Engineer: How does a nanobody grip a surface where greasy side chains sit among acids and exposed backbone? That is the problem posed by this site on RuvC, the bacterial crossover junction endodeoxyribonuclease.

The target is: MRILGLDPGIRCTGYGLIAVHSREPTLVDYGTITPPPDATMGERLAVLYDDLAQLIDMTKPDELAIEATFYGINVKSALILGQAKGVALLCAAHHRLPAAEYAPRKVKLATTGNGRAAKEQVQYMVQRILNMDHPPQPMDASDALAVAICHHQQRRLAGVGLSAKIPGA

The starting nanobody, numbered sequentially, is: QVQLQESGGGLVQAGGSLRLSCAASGTILSLATSGWYRQAPGKEREFVATIFISGVPTYADSVKGRFTISRDNAKNTVYLQMNSLKPEDTAVYYCAVRPPGRFRDYYWGQGTQVTVSS

A model of the two together, with the target as the first chain:
Amino acid sequence: MRILGLDPGIRCTGYGLIAVHSREPTLVDYGTITPPPDATMGERLAVLYDDLAQLIDMTKPDELAIEATFYGINVKSALILGQAKGVALLCAAHHRLPAAEYAPRKVKLATTGNGRAAKEQVQYMVQRILNMDHPPQPMDASDALAVAICHHQQRRLAGVGLSAKIPGA
Amino acid sequence: QVQLQESGGGLVQAGGSLRLSCAASGTILSLATSGWYRQAPGKEREFVATIFISGVPTYADSVKGRFTISRDNAKNTVYLQMNSLKPEDTAVYYCAVRPPGRFRDYYWGQGTQVTVSS
């Protein structure tokens, strides 16, 4: 089973792909989707959709996991981030991929045991969990792998009769 | 600077085999996603096979079961073993490498011709 994790953004969307054959996840691929810096908003969203669609076709994930938008940032930033997430969810729906959303605090907790962990600590734990020779770069891709790991953990808990819901949905 | 050197193309009869090689410099293939694409005359370049950073392969449906992609990390080289070749496999084959980073930032080789006669 393959899980595709996303860290959505208009300027840079991180992606991380893991495989789960038993209890332990393994790395498959990771990287970023980065529209041209001079692109309009519509062009950026189109690049995100098109690249994500191609990534899904090439990697054939079974499920998608997205980091949820957090209230507490300014409204303009929240709306912009919501557009990237909306495009990603639309693309997943067109490919009939089940998608789940996770709060940043839950992602940090799942990877480090600490919901307030620093990004670098999350990156280190992603490297350890996936048995990588080097820390994943760039940070957006590391965050996306962390989202995929979080989803794997939450799926496993649901399978033992514990249900997890994305807060604030 | 990333450079890709393809080799192993040629003329072969249908049912035959060829092994393509792509030697890379300026990037470490064990830290990159590598693959093969092909382009027949008058056609769009099409996906053939990818080997992900982890070493997991994926294939186009048209070549699954006949082609095998592999990577030798010590030689920094990716291979495409092509068996049971058909005339429809005739194309220029391109090595493609994406180092860690942007999804669309592929480096391409110059291509090697594969011709399958009936």

Analyst: All the structures and binding effects here are computed, not measured. The binder's CDR2 lies against the target strand around Val28, while CDR3 reaches between target Thr32 and the helix carrying Asp51. We compare each step with the reference, the best design so far.

Engineer: Take Phe52Tyr + Ser54Glu + Tyr106Ser. In CDR2, Phe52 packs against target Val28, Asp29 and Thr59, and Ser54 hydrogen-bonds to the Leu27 and Val28 backbone. CDR3's Tyr106 grazes target Met58.

Analyst: Computed binding goes down. No reliable pose emerges, so the cause is unclear.

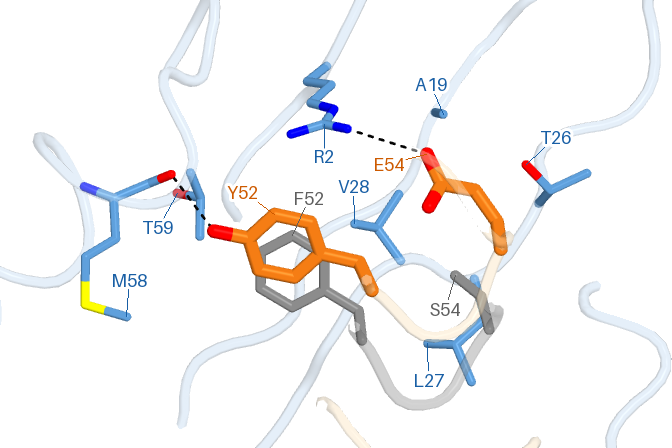
Phe52Tyr + Ser54Glu near target Leu27, Val28 and Thr59, with old side chains gray, new ones orange and target residues blue. Here and below, any dashes link polar atoms that lie close in one sampled model; a bond that most other predictions lack is treated as absent in the text.

Engineer: What about Phe52Asn + Gly101Asp + Arg104Lys? In CDR3, Gly101 pairs backbones with target Thr32, and Arg104 salt-bridges to Asp51 and hydrogen-bonds to Gln54.

Analyst: The modelled interaction gets much weaker, with no dependable pose. Losing the ring or crowding the glycine's position might be responsible.

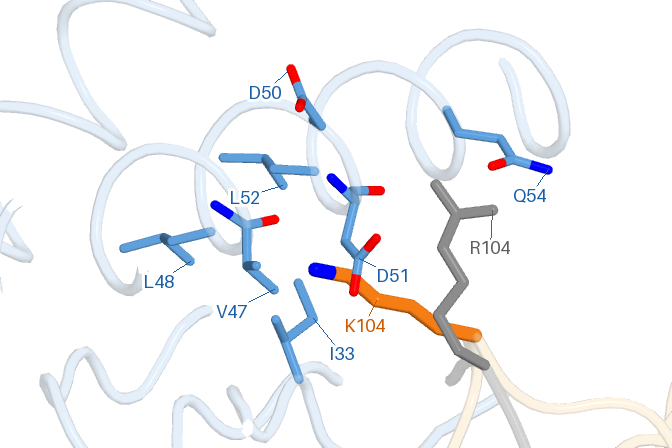
Arg104Lys, laid onto the earlier pose, near target Asp51 and Gln54.

Engineer: And Phe52Tyr + Tyr106His, replacing the ring on target Val28 and the light touch on Met58?

Analyst: The pair is predicted to impair binding. Tyr52 keeps the same neighbors, while His106 makes no lasting contact. The added hydroxyl may fit poorly, but either edit could matter.

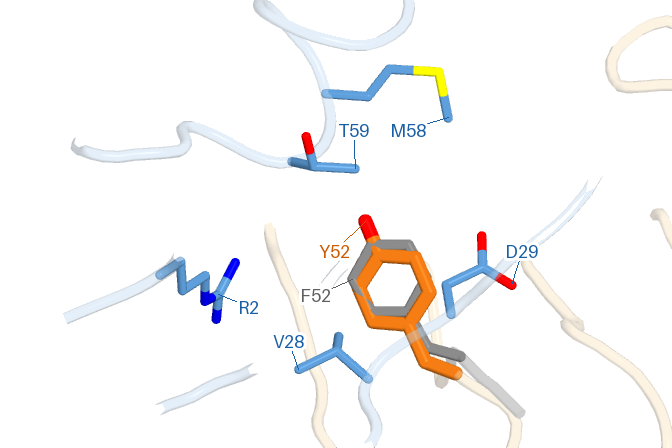
Phe52Tyr beside target Val28, Asp29 and Thr59.

Engineer: Next is Phe52Leu + Phe103Ile. CDR3's Phe103 nestles against target Tyr15, Asp51, Gln54 and Leu55, and pairs backbones with Thr32.

Analyst: Computed binding goes down sharply, and the pose is uncertain. Both replacements are greasy, so ring size and shape probably matter at one position or both.

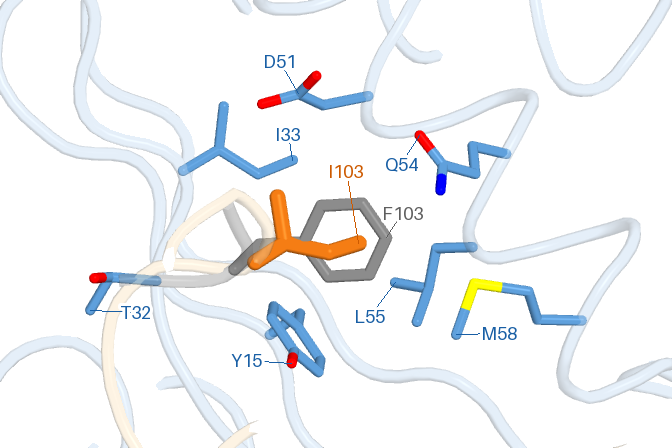
Phe103Ile among target Tyr15, Asp51 and Leu55.

Engineer: Consider Phe52His + Arg98Ile + Phe103Leu. Besides both rings, this replaces a CDR3 arginine that salt-bridges to target Asp29 and hydrogen-bonds to Tyr15.

Analyst: The modelled interaction becomes far weaker, with no trustworthy placement. Isoleucine can make neither bond, though the edits cannot be separated.

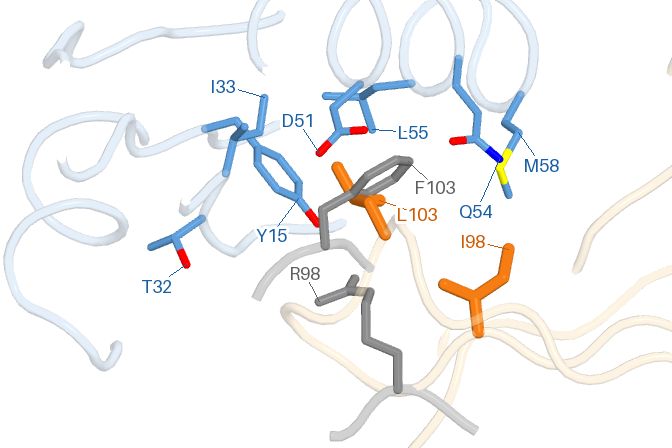
Phe103Leu + Arg98Ile near target Tyr15 and Leu55.

Engineer: How about Thr33Ser + Ser54Pro? CDR1's Thr33 hydrogen-bonds to target Asp29, and Ser54 to the strand's backbone.

Analyst: Computed binding goes up, making this the reference. Ser33 keeps its bond, Pro54 packs against target Leu27 and Val28, and binder Ile53 now pairs backbones with Val28. Proline may steady the loop, although it is not tested alone.

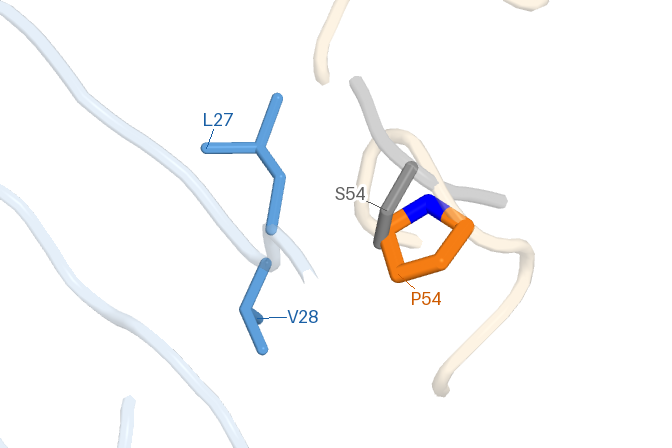
Ser54Pro against target Leu27 and Val28.

Engineer: Then Phe52Tyr + Pro54Arg + Phe103Arg? All three pack against the target, with Phe103 now also reaching Met58.

Analyst: They are predicted to impair binding severely, and no pose is convincing. Long, charged side chains plausibly suit these greasy patches badly.

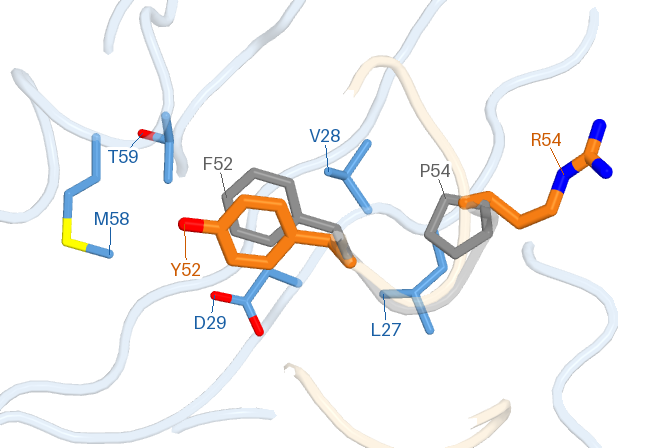
Phe52Tyr + Pro54Arg, laid onto the earlier pose, near target Leu27, Val28 and Thr59.

Engineer: What does Phe52Trp do alone, enlarging the ring on target Val28, Asp29 and Thr59?

Analyst: The modelled interaction gets weaker. Trp52 additionally reaches target Met58, but binder Thr58 loses its hydrogen bond to that residue's backbone. The bulk seems to displace a useful neighbor.

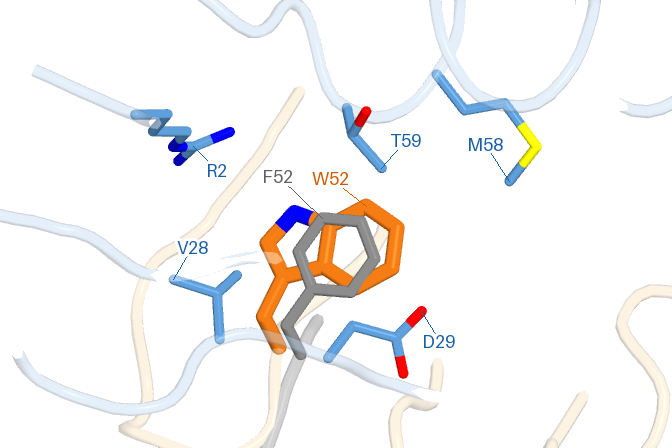
Phe52Trp beside target Val28, Met58 and Thr59.

Engineer: Now Pro54Ser + Pro100Val + Phe103Leu. Pro54 rests on target Leu27 and Val28, CDR3's Pro100 on Tyr30, and Phe103 against the helix.

Analyst: Computed binding goes down. Ser54 regains hydrogen bonds and Val100 still meets target Tyr30, but binder Ile53 and Gly101 lose their backbone pairing. Leu103 gains target Ile33 while dropping Gln54, Leu55 and Met58, suggesting it cannot span the ring's space.

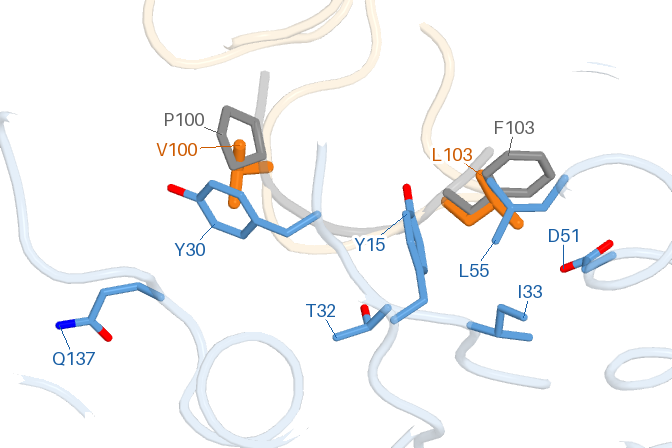
Phe103Leu + Pro100Val near target Tyr15, Tyr30 and Ile33.

Engineer: And Ile28Thr + Pro57Glu + Arg102Glu? CDR1's Ile28 has no stable contact, CDR2's Pro57 brushes target Arg2, and CDR3's Arg102 leans on Thr34.

Analyst: These are predicted to improve binding and are carried forward. Glu102 hydrogen-bonds to target Thr32 and Thr34, including Thr34's backbone, and packs against Ile33. The other two make no lasting contact, so glutamate accepting hydrogen bonds is the likeliest explanation. That apparently offsets the lost bonds from binder Ser33 and Ile53.

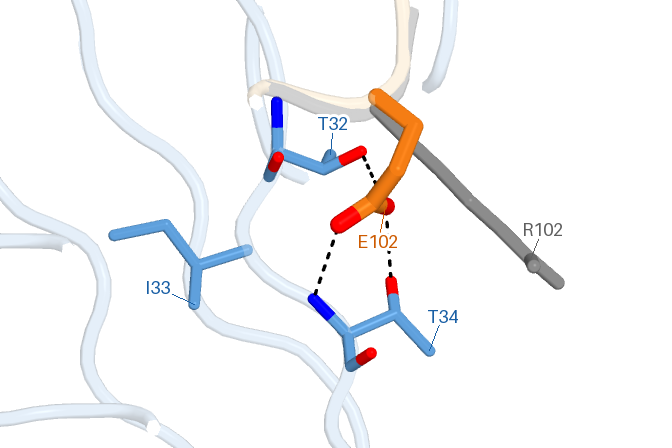
Arg102Glu beside target Thr32, Ile33 and Thr34.

Engineer: What about Ser33Val + Arg104Asp? Ser33 now only skims target Asp29, while Arg104 still salt-bridges to Asp51.

Analyst: The modelled interaction gets much weaker. Val33 remains marginal, but Asp104 sits close to target Asp51, probably turning attraction into repulsion.

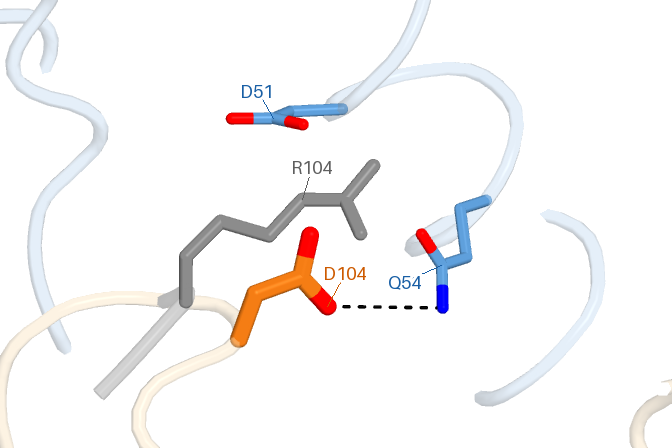
Arg104Asp near target Asp51 and Gln54.

Engineer: Does Ala32Tyr matter? This CDR1 alanine has no consistent target contact.

Analyst: Computed binding goes up, giving a new reference. Tyr32 makes no steady contact either, while target Met58 exchanges binder Phe103 for Phe52 as a partner. The effect may be indirect, and the contacts do not explain it.

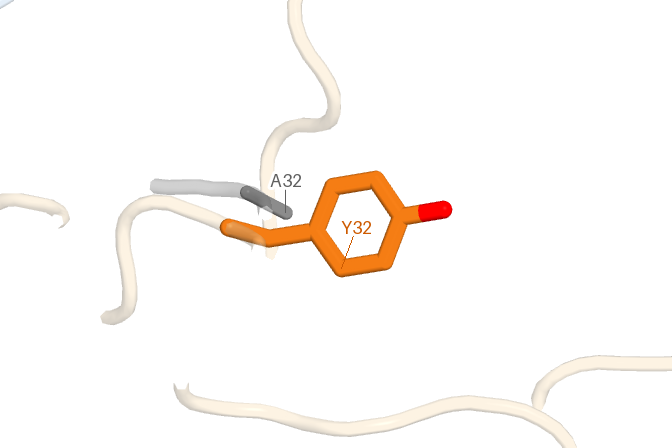
Ala32Tyr, with no target residue close enough to draw.

Engineer: Next, Leu31Lys + Val56Ile. CDR1's Leu31 currently has no regular partner, and CDR2's Val56 packs against target Val28.

Analyst: Predicted binding is about unchanged, so the reference stays. Lys31 finds no partner, and Ile56 only brushes target Arg2, Ala19 and Val28. Gains and losses elsewhere may cancel.

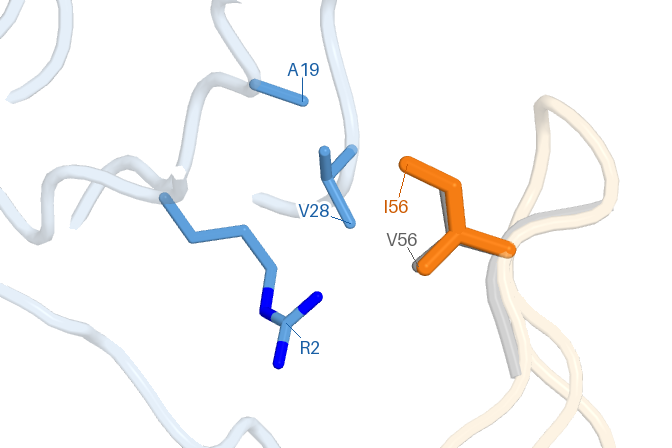
Val56Ile near target Arg2, Ala19 and Val28.

Engineer: And Arg98Glu + Phe103Glu, replacing the salt bridge to target Asp29 and the ring against Tyr15 and Leu55?

Analyst: Computed binding goes down steeply, without a credible pose. Both acids would face target acids, Asp29 and Asp51, so repulsion likely compounds the lost packing.

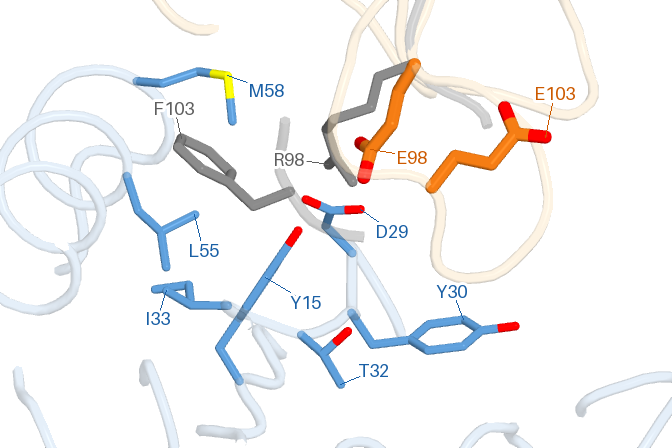
Phe103Glu + Arg98Glu, laid onto the earlier pose, near target Tyr15, Asp29 and Leu55.

Engineer: What of Pro99Ser? This CDR3 proline makes no persistent target contact.

Analyst: It is predicted to impair binding greatly. Ser99 also lacks contacts, but binder Pro100 leaves target Tyr30, Phe47 leaves Asp57, and Thr58 leaves Lys60. The proline probably holds the loop in shape.

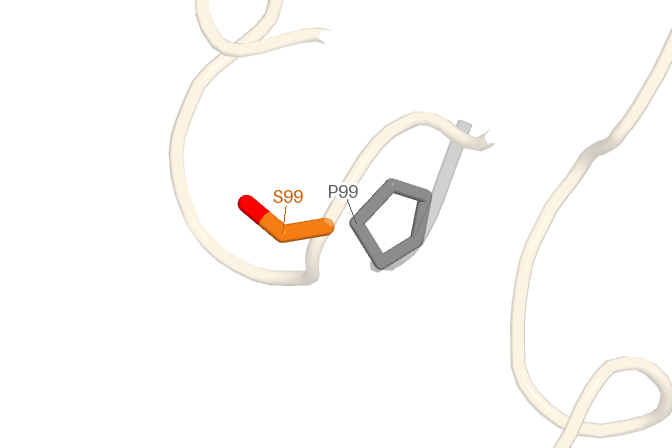
Pro99Ser, with no target residue within drawing range.

Engineer: Take Ile53Val + Val56Ile + Arg104Lys. Ile53 grazes target Val28, Val56 packs against it, and Arg104 pairs with Asp51.

Analyst: The modelled interaction gets stronger, and this becomes the reference. Val53 and Ile56 keep those contacts, while Lys104 preserves the salt bridge and adds a hydrogen bond to target Gln54. That may help, though no edit is isolated. It also suggests lysine was not the main problem in the second step.

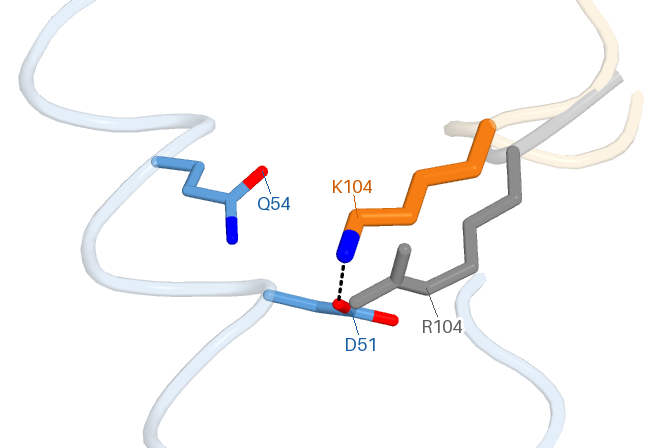
Arg104Lys beside target Asp51 and Gln54.

Engineer: How does Glu102Leu fare, given the glutamate's hydrogen bonds to target Thr32 and Thr34?

Analyst: Computed binding goes down. Leu102 merely packs against Thr34, as arginine did, supporting the inference that those hydrogen bonds matter.

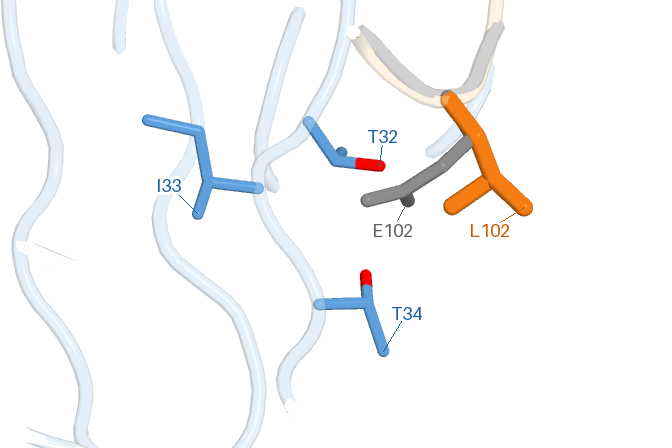
Glu102Leu beside target Thr32, Ile33 and Thr34.

Engineer: And Ile56Phe, where isoleucine rests on target Val28?

Analyst: The modelled interaction gets weaker. Phe56 packs against target Arg2 instead, so the ring is probably too large to sit where valine and isoleucine do.

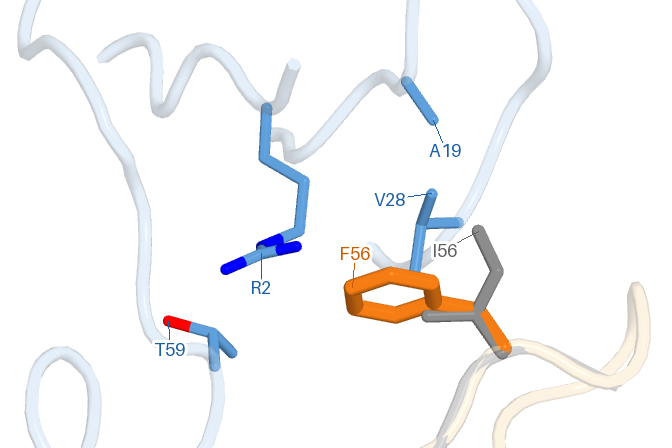
Ile56Phe near target Arg2 and Val28.

Engineer: Which design comes out best?

Analyst: The reference set by Ile53Val + Val56Ile + Arg104Lys, which also carries Ile28Thr + Ala32Tyr + Thr33Ser + Ser54Pro + Pro57Glu + Arg102Glu. Its computed binding is far stronger than the start's, with a confidently predicted interface.

Its sequence is: QVQLQESGGGLVQAGGSLRLSCAASGTTLSLYSSGWYRQAPGKEREFVATIFVPGIETYADSVKGRFTISRDNAKNTVYLQMNSLKPEDTAVYYCAVRPPGEFKDYYWGQGTQVTVSS

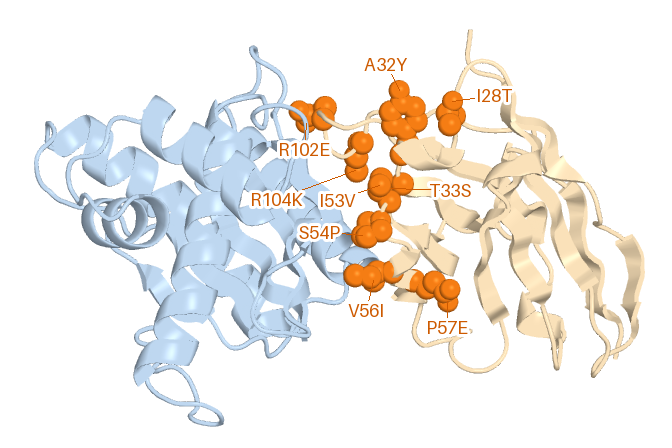
The whole final complex, with the target pale blue, the binder pale orange and changed side chains as orange spheres.

Engineer: So what does this target want from a binder?

Analyst: The predictions favor phenylalanine at binder positions 52 and 103, the first over target Val28 and Thr59, the second against Tyr15 and Leu55. They favor positive charges facing its acids, with Arg98 at Asp29 and lysine or arginine at 104 beside Asp51. Glu102 suits the target's Thr32 and Thr34, while compact, nonpolar Pro54 and Ile56 cover Val28. The best design also keeps Gly101's backbone pairing, Thr58's bond to target Met58, and framework Asp61's salt bridge to target Lys60. Away from direct contact, Pro99 and Tyr32 are favored. The predictions argue against acids facing target Asp29 or Asp51, oversized rings at binder 52 or 56, a purely greasy residue at 102, and loosening CDR3 at 99.